# Designing a nanobody against CusF

The target is the Cu/Ag efflux protein CusF from the Telluria group: MKTSIASAVLISIGLMLGSTASAQRHDEGGSTHGLSRTTGKGTITQIDLPAKKVTLDHEPIGKYKMEAGSHGFPIRSASTAAKVAVGDKVDFTIESRGNTMVITRLHKQK

The starting binder is a nanobody: QVQLQESGGGLVQPGGSLRLSCAASGRTFSIDEVSWFRQAPGKEREFVATAVFSADKTFYADSVQGRFTVSRDNAKNTVYLQMNSLKPEDTAVYYCAIDDPSGFGPSDYYWGQGTQVTVSS

Modelled complex:
């Protein structure tokens, strides 16, 4: 069913909203103009390119006080996920500015 | 500003083939990433394919896997959707979409105006 993919994306969006940090007033992670950046590790469990989202079963992400678990994250574009697949263990980079959080890099672990 | 125009649609019998084109005009950039969607009357727009040419990767919806192929002509800044073994279920307006490169967060799409494909016996 084609709509099943869209439904999964919507569920991931809801979880991501709950995980998105509020706009940071001050961020020292190499930020310029309110940008912040951090890294994490996890396993890809879903890729939804039409919605520009991935779901990761990830280790804790301390900068965002995010516990280990399964969360959906937006990706910047389809090219962000072009070299990875479901089941891959990855290192990932999250960038945030204001209320926007996005994965900008996904690298398959060796 | 970018304008996208699909072409190549038409009426075809089941089992036939069509090749759709998606041409970008205006002040454009090379198309590295393109998505194709389709929408049948009374249905939600559905994903067909996404290609990332720099990574030599194309992702297809299950319903079209093995029948549709995305390609591009760099010299013409044009993307193609080759549609083989067409079925009545493939009847829809087909849209190409490319990422808006100007944003910070998840990219919005620039959409074409669509081209009608009708597969009827």
């Amino acid at each position: 069913m084609k709509t099943s993919i869209a439904s999964a994306v919507l569920i991931s969006i809801g979880l991501m909203l709950g995980s998105t940090a509020s706009a940071q007033r001050h961020d020292e992670g190499g930020s310029t103009h309110g940008l912040s950046r951090t890294t994490g590790k996890g396993t890809i469990t879903q890729i939804d390119l039409p919605a520009k989202k991935v779901t990761l079963d990830h280790e804790p992400i301390g900068k965002y006080k995010m516990e280990a678990g399964s969360h959906g994250f937006p990706i910047r574009s389809a090219s962000t996920a072009a070299k990875v697949a479901v089941g891959d263990k990855v290192d990932f980079t999250i960038e945030s500015r204001g209320n926007t959080m996005v994965i900008t890099r996904l690298h398959k672990q060796k | 500003q970018v304008q996208l125009q699909e072409s190549g649609g038409g009426l075809v019998q089941p089992g036939g083939s069509l090749r759709l084109s998606c041409a970008a005009s205006g002040r454009t950039f090379s198309i590295d990433e393109v998505s194709w969607f389709r929408q049948a009357p009374g249905k939600e727009r559905e994903f067909v394919a996404t290609a990332v040419f720099s990574a030599d990767k194309t992702f297809y919806a299950d319903s079209v896997q093995g029948r549709f192929t995305v390609s591009r002509d760099n010299a013409k800044n044009t993307v193609y959707l080759q549609m083989n073994s067409l079925k009545p279920e493939d009847t829809a307006v087909y849209y190409c979409a490319i990422d808006d490169p100007s944003g910070f967060g998840p990219s919005d799409y620039y959409w074409g105006q669509g081209t009608q494909v009708t597969v009827s016996s």

The site centres on target residues Leu49 to Lys52, Pro74 to Lys83, and the strands running from Glu95 to Val102. All three of the nanobody's binding loops (CDR1, CDR2 and CDR3) reach it. Residues are numbered sequentially along each chain, without an antibody numbering scheme.

None of these binders has been made or tested, so every structure and binding effect is a prediction. Each trial edits the binder and is compared with the parent sequence, the best design up to that point.

## Trial 1

Gly105 in CDR3 only grazes target Arg76, Thr100 and Val102. With Gly105 to Tyr, is predicted binding tighter, looser or the same?

Tighter. The pose shifts, the ring rests against target Thr100, and its backbone hydrogen-bonds to target Arg76. Binder Glu33 and Asp99 gain salt bridges, though binder Phe104 loses some packing. Tyrosine probably covers surface that glycine leaves bare. The edit is kept.

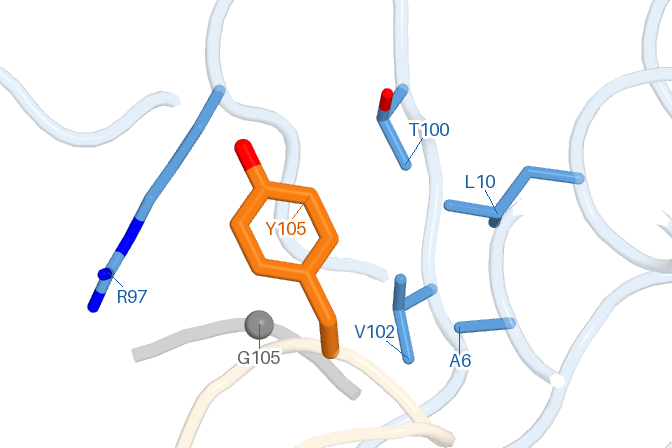
Gly105 to Tyr, with the old residue gray, the new one orange, and target residues including Arg97, Thr100 and Val102 blue. Only one of the repeated predictions is pictured each time, with dashes for its possible hydrogen bonds; the text goes by what most predictions agree on, which may be fewer bonds.

## Trial 2

Phe104 in CDR3 lies across target Glu95, Ser96, Arg97 and Val102. After Phe104 to Glu, is the binder predicted to be worse than the parent sequence?

Yes, far worse, and no reliable pose emerges. A carboxylate probably cannot replace a broad hydrophobic ring, and target Glu95 may repel it.

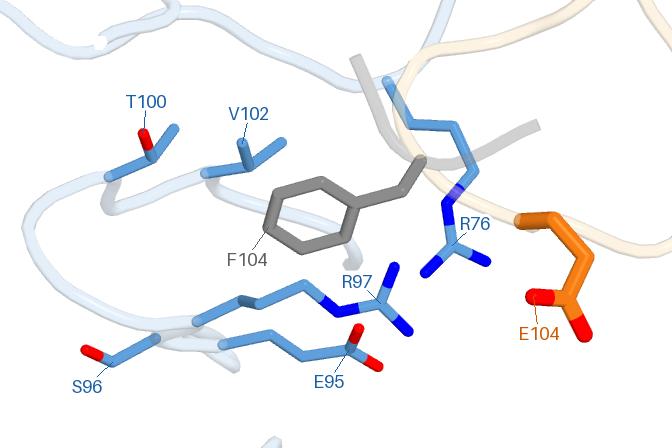
Phe104 to Glu beside target Glu95, Arg97 and Val102.

## Trial 3

Phe29 in CDR1 has no lasting target contact, while Asp99 in CDR3 forms a salt bridge with target Arg76. Would Phe29 to Pro with Asp99 to Pro be a predicted gain or loss?

A gain. Pro99 gives up the salt bridge and sits against target Ser77, while Pro29 stays off the interface. In the shifted pose, binder Glu33 trades its bridge to target Lys52 for a hydrogen bond to target Ser79. Proline may stiffen the loops usefully, though neither edit is tried alone. Both carry forward.

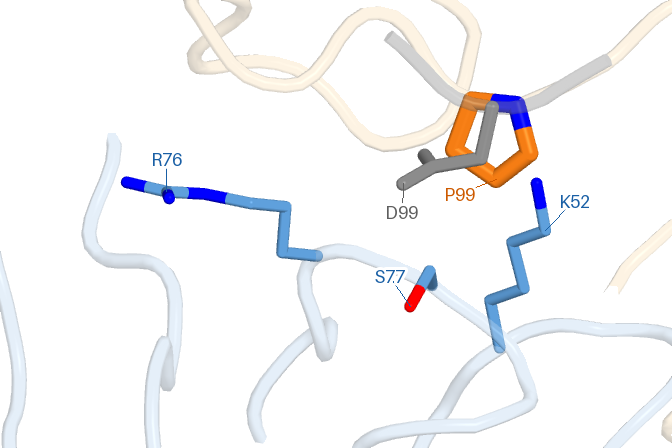
Asp99 to Pro near target Lys52, Arg76 and Ser77.

## Trial 4

The backbone of Gly103 hydrogen-bonds to target Arg76, and Phe104 covers target Glu95 to Arg97, Thr100 and Val102. Is Gly103 to Asp with Phe104 to Ser expected to improve, impair or maintain binding?

It likely impairs binding severely. Asp103 makes a salt bridge with target Arg76, but Ser104 merely brushes target Arg97, and binder Pro106 leaves target Lys52. The new charge pair apparently cannot make up for the lost packing.

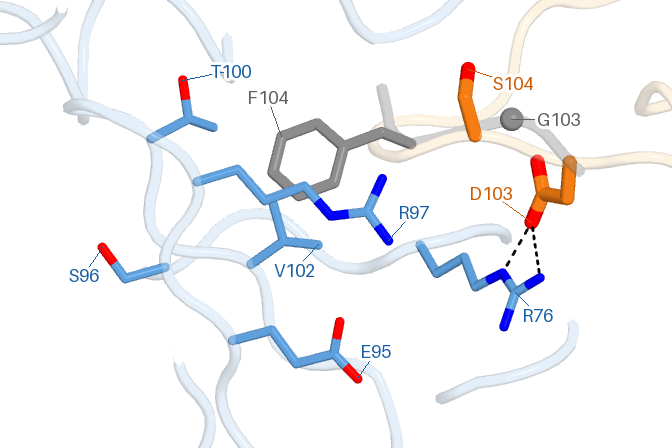
Gly103 to Asp and Phe104 to Ser near target Arg76, Glu95 and Arg97.

## Trial 5

Neither Asp100 nor Tyr110 in CDR3 contacts the target consistently. Do Asp100 to Thr and Tyr110 to Asp make modelled binding tighter, looser or the same?

About the same. The replacements also stay clear of the target, which probably explains the tolerance. The parent sequence stands.

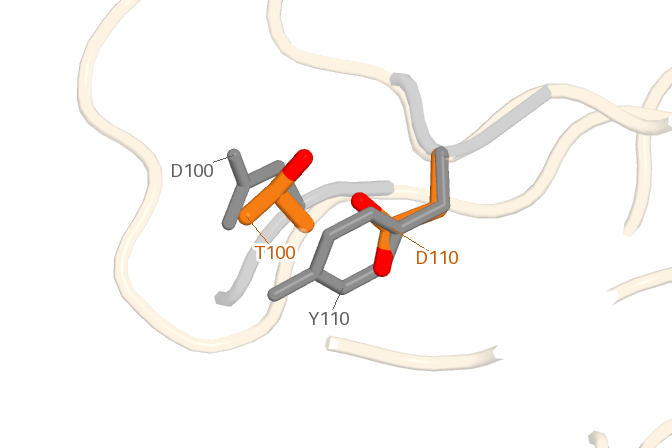
Asp100 to Thr and Tyr110 to Asp, with the old binder overlaid on the new pose and no target residue close enough to draw.

## Trial 6

Tyr109 in CDR3 hydrogen-bonds to target Lys52. Does Tyr109 to Val give a worse predicted binder than the parent sequence?

No, a better one. Valine hardly reaches target Lys52, and as the pose shifts, binder Gly103 loses its hydrogen bond and Phe104 some packing. These contacts do not explain the gain. Val109 joins the parent sequence.

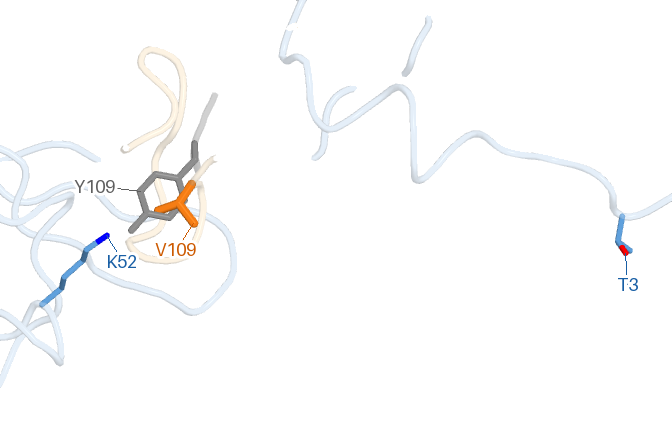
Tyr109 to Val near target Lys52.

## Trial 7

Glu33 in CDR1 nestles against target Ser77 and Ala78, hydrogen-bonding to Ser77, Ser79 and the backbone of Ala78 and Ser79. Is Glu33 to His a computed gain or loss for binding?

A large loss, leaving no trustworthy pose. A carboxylate can accept several hydrogen bonds from hydroxyls and backbone amides at once, and histidine's ring probably cannot reproduce that arrangement.

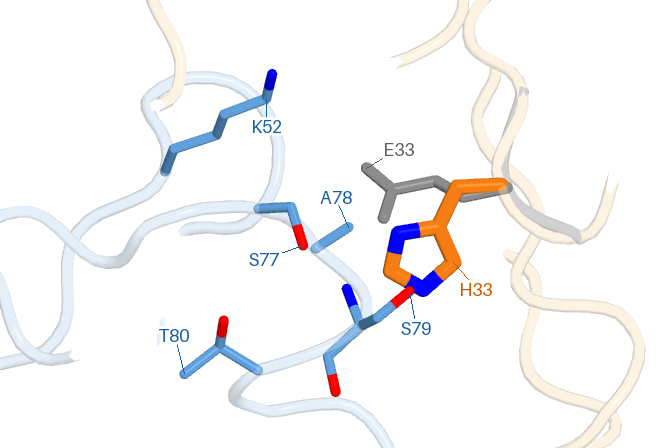
Glu33 to His, overlaid on the parent's pose, by target Ser77, Ala78 and Ser79.

## Trial 8

Gly103 now just skims target Arg76, and Phe104 rests on target Glu95, Arg97 and Val102. Should Gly103 to Ser with Phe104 to Ser improve, impair or maintain predicted binding?

It likely impairs it greatly. Ser103 still only skims target Arg76, and Ser104 hydrogen-bonds to target Glu95. Binder Tyr105 and Pro106 lose their packing against target Thr100 and Pro74, suggesting that the ring also helps seat its neighbours, although Ser103 may contribute.

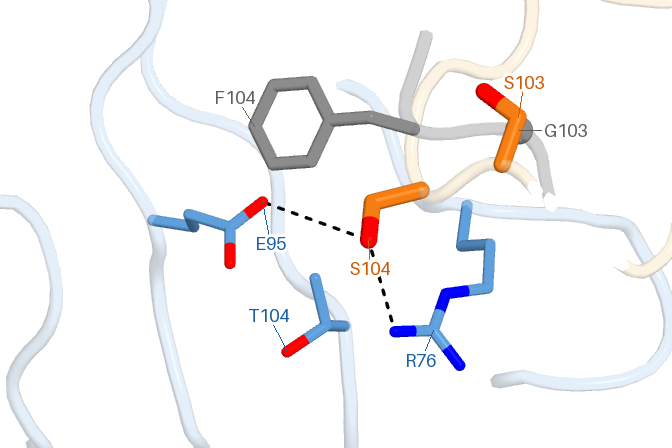
Gly103 to Ser and Phe104 to Ser near target Arg76 and Glu95, with the old binder overlaid on the new pose.

## Trial 9

In CDR1, Asp32 lightly touches target Ser79, and Glu33 bonds to target Ser77 through Ser79. With Asp32 to Pro and Glu33 to Tyr, is predicted binding tighter, looser or the same?

Much looser, and the complex cannot be placed with confidence. Removing the carboxylate at 33 is a plausible cause, but proline could also distort the loop.

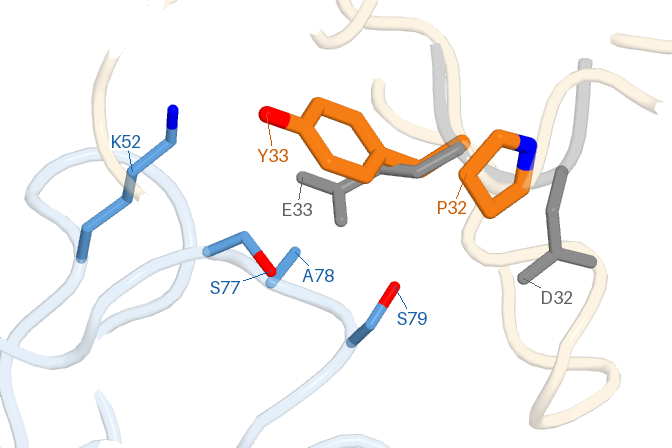
Asp32 to Pro and Glu33 to Tyr, overlaid on the parent's pose, near target Ser77 to Ser79.

## Trial 10

Phe104 contacts target Glu95, Arg97 and Val102. Is the binder expected to be worse than the parent sequence after Phe104 to Lys?

Yes, far worse. Lysine forms a salt bridge with target Glu95 but leaves target Arg97 and Val102, and binder Pro106 comes away from target Pro74. With both charges faring badly here, the patch seems to favor hydrophobic coverage over charge pairing.

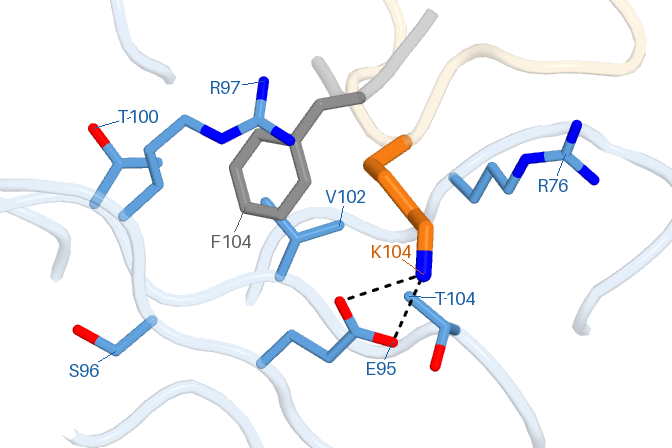
Phe104 to Lys beside target Glu95, Arg97 and Val102.

## Trial 11

Two places along from Phe104 and its Glu95, Arg97 and Val102 patch on the target, Pro106 leans on target Lys52 and Pro74 and makes a backbone hydrogen bond to that lysine. Would Phe104 to Met with Pro106 to Tyr be a predicted gain or loss?

A heavy loss, with no dependable pose. Methionine is hydrophobic but lacks a flat face, while tyrosine adds bulk and removes proline's backbone restraint. Either could be responsible.

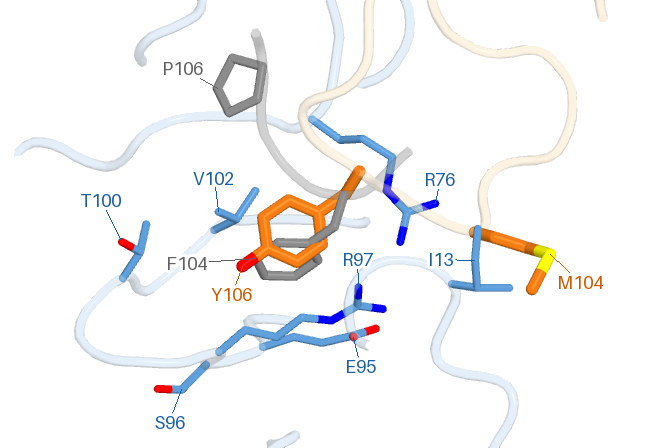
Phe104 to Met and Pro106 to Tyr, overlaid on the parent's pose, near target Arg76, Glu95 and Val102.

## Trial 12

In CDR2, Asp56 has no stable contact, and Lys57 hydrogen-bonds to the backbone of target Ala82. Are Asp56 to Gly and Lys57 to Leu expected to improve, impair or maintain binding?

They likely improve it. The pose shifts and Leu57 settles against target Leu49 and Ala82, nonpolar partners that plausibly suit leucine better than lysine. Gly56 makes no contact but could help the loop turn, so the credit stays with the pair. Both are kept.

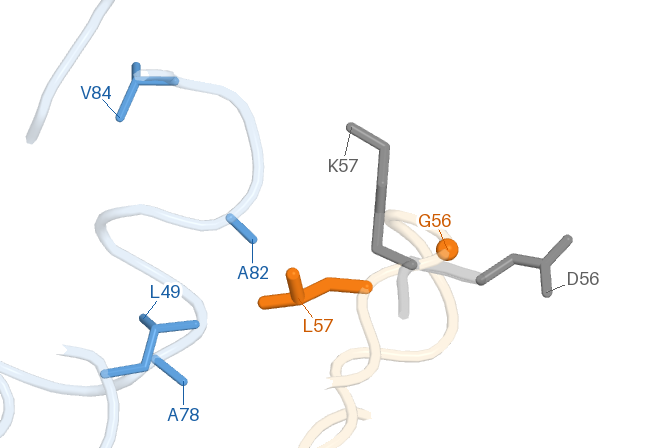
Asp56 to Gly and Lys57 to Leu near target Leu49 and Ala82.

## Trial 13

Phe59 in CDR2 lies against target Leu49 and Pro50, and Gly103 grazes target Arg76. Do Phe59 to Val and Gly103 to Pro make computed binding tighter, looser or the same?

Far looser, and the binder adopts a different pose. Val59 keeps both partners, while Pro103 has no persistent contact. Valine may cover too little surface, or proline may bend CDR3 unfavorably.

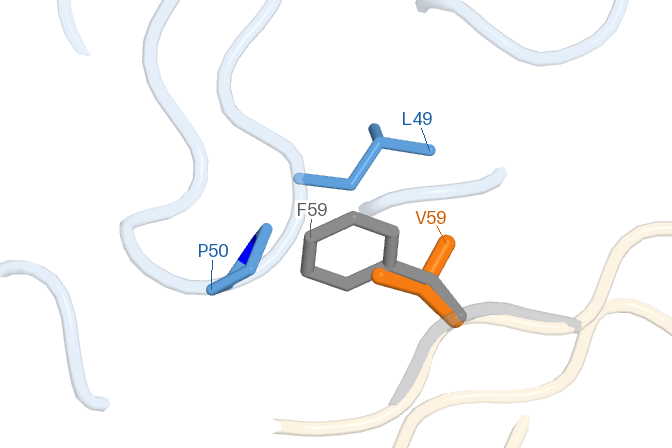
Phe59 to Val by target Leu49 and Pro50, with the old binder overlaid on the new pose.

## Trial 14

Pro99 sits against target Ser77. Does Pro99 to Thr leave a worse predicted binder than the parent sequence?

Yes, much worse. Threonine only brushes target Lys52 and Ser77. Binder Glu33 loses a hydrogen bond to target Ser79, and binder Val52 and Ala55 lose contact with target Ala82 and Lys83. This single edit suggests that proline helps position the wider interface.

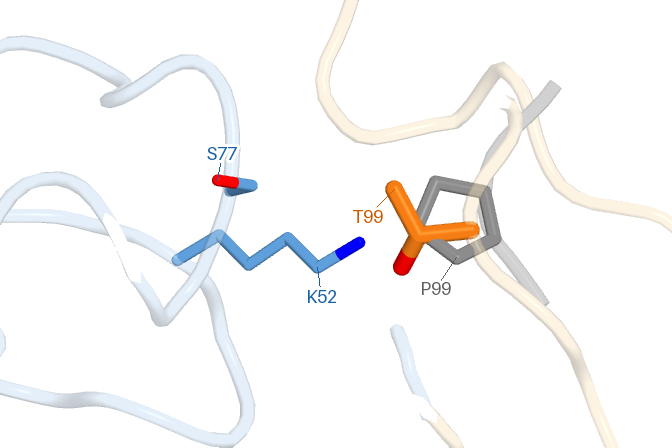
Pro99 to Thr near target Lys52 and Ser77, with the old binder overlaid on the new pose.

## Trial 15

Glu33 holds its hydrogen bonds to target Ser77 through Ser79. Would Glu33 to Tyr alone be a gain or a loss for modelled binding?

A large loss, again without a reliable pose. This edit therefore suffices for an outcome like that of trial 9. As with histidine, a bulky ring seems a poor substitute for the carboxylate.

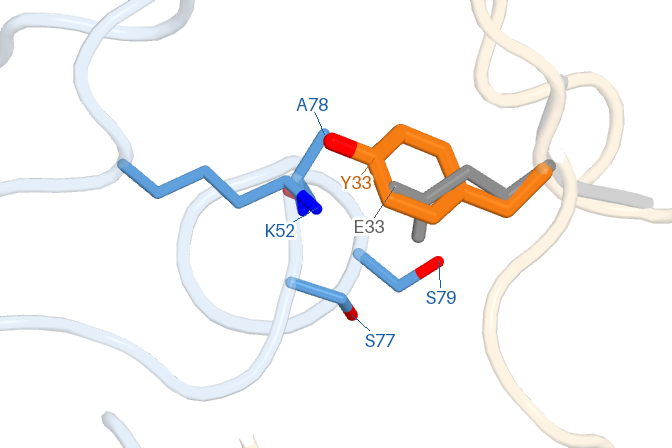
Glu33 to Tyr, overlaid on the parent's pose, by target Ser77, Ala78 and Ser79.

## Trial 16

Gly103 makes only glancing contact with target Arg76. Is Gly103 to Ala predicted to improve, impair or maintain binding?

It likely maintains it, so the parent sequence stays. Alanine's contact is equally slight. Binder Phe104 gains target Ser96 and Thr100 while binder Pro106 loses target Pro74, changes that may offset each other. Glycine is apparently dispensable here, which points toward Ser104 as the larger problem in trials 4 and 8.

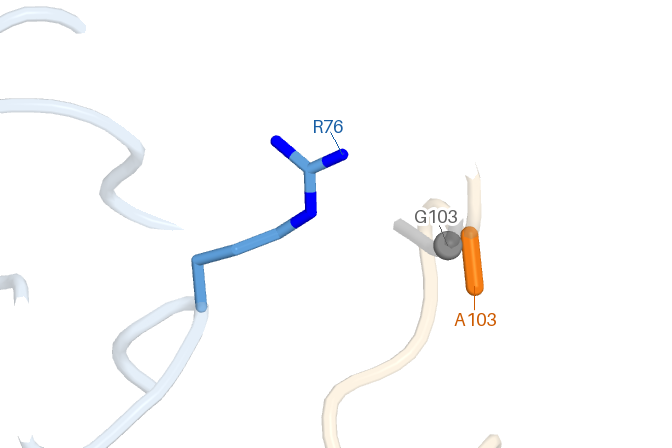
Gly103 to Ala beside target Arg76.

## Trial 17

Asp32 skims target Ser79, and Phe104 covers target Glu95, Arg97 and Val102. With Asp32 to Leu and Phe104 to His, is expected binding tighter, looser or the same?

Far looser, with no credible pose. Histidine is aromatic but smaller and more polar than phenylalanine, which may be enough to lose the patch. The part played by Leu32 is unresolved.

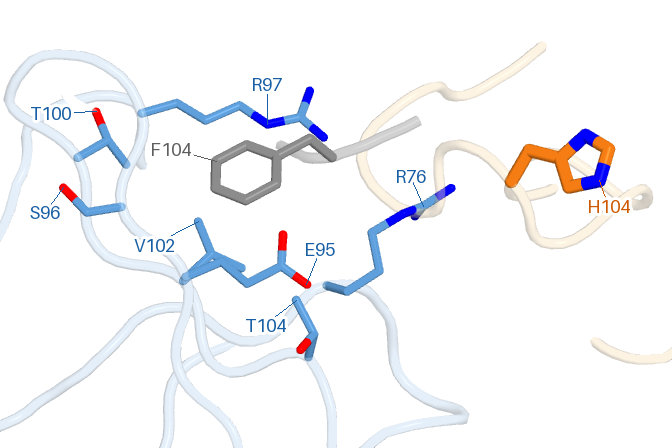
Phe104 to His, overlaid on the parent's pose, near target Glu95, Arg97 and Val102.

## Trial 18

In CDR3, Tyr105 rests against target Thr100, while Asp108 has no lasting contact. After Tyr105 to Leu and Asp108 to Glu, is the binder predicted to be worse than the parent sequence?

Yes, it is worse. Leu105 only grazes target Arg76, Thr100 and Val102, much as glycine did, and Glu108 remains out of contact. Although binder Phe104 picks up some packing, the missing tyrosine ring is the likelier cause.

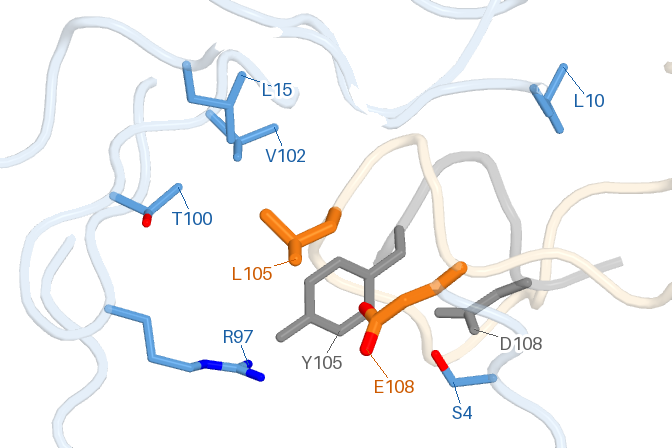
Tyr105 to Leu and Asp108 to Glu, with target Arg97, Thr100 and Val102.

## Trial 19

Binder Val52 in CDR2 fits against target Ala78, Ser79 and Ala82, and Phe104 against target Glu95, Arg97 and Val102. Would Val52 to Gln with Phe104 to Ile be a predicted gain or loss?

A large loss. Gln52 hydrogen-bonds to target Ser79 but leaves target Ala78, and Ile104 makes only faint contact with target Arg76, Glu95 and Val102. Branched isoleucine probably cannot span the ring's footprint, though glutamine may share the blame.

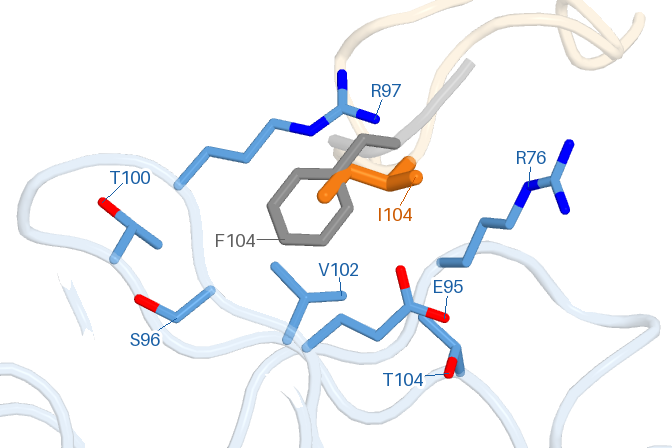
Phe104 to Ile near target Arg76, Glu95 and Val102.

## What CusF wants from a binder

The best design comes from trial 12 and is predicted to bind far better than the start, with a confidently modelled interface. It carries Phe29 to Pro, Asp56 to Gly, Lys57 to Leu, Asp99 to Pro, Gly105 to Tyr and Tyr109 to Val.

Its sequence is: QVQLQESGGGLVQPGGSLRLSCAASGRTPSIDEVSWFRQAPGKEREFVATAVFSAGLTFYADSVQGRFTVSRDNAKNTVYLQMNSLKPEDTAVYYCAIPDPSGFYPSDVYWGQGTQVTVSS

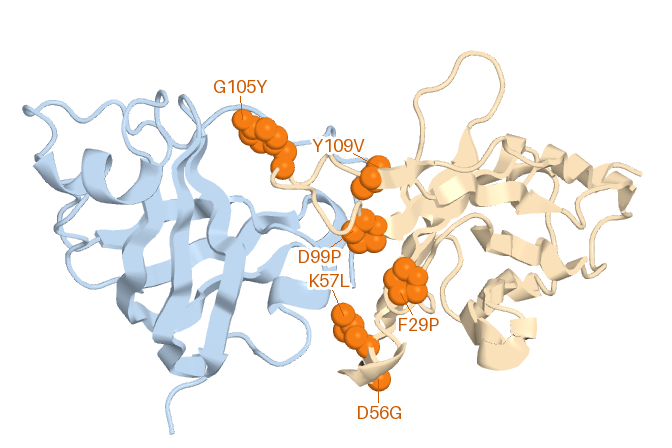
The final complex, with the target pale blue, the binder pale orange, and side chains that differ from the start as orange spheres.

The predictions favor two anchors on the binder: the carboxylate of Glu33, bonded to target Ser77 through Ser79, and the hydrophobic ring of Phe104, lying across target Glu95, Arg97 and Val102. Around them they favor a rigid Pro99 against target Ser77, an aromatic Tyr105 against target Thr100, and Val109 over tyrosine. Binder Pro106 meets target Lys52 and Pro74, though it is never edited alone.

The rest of the modelled interface is largely nonpolar. Binder Phe47, Leu57 and Phe59 cover target Leu49 and Pro50, while binder Val52, Ala55 and Leu57 meet the stretch from target Ala78 to Lys83. The predictions tolerate alanine at binder position 103 and the paired edits at 100 and 110.

They disfavor rings at 33, threonine at 99, and every replacement tried at 104, although only the charged ones are tried alone there. Above all, they argue against giving up close packing at 104 for a new salt bridge or hydrogen bond.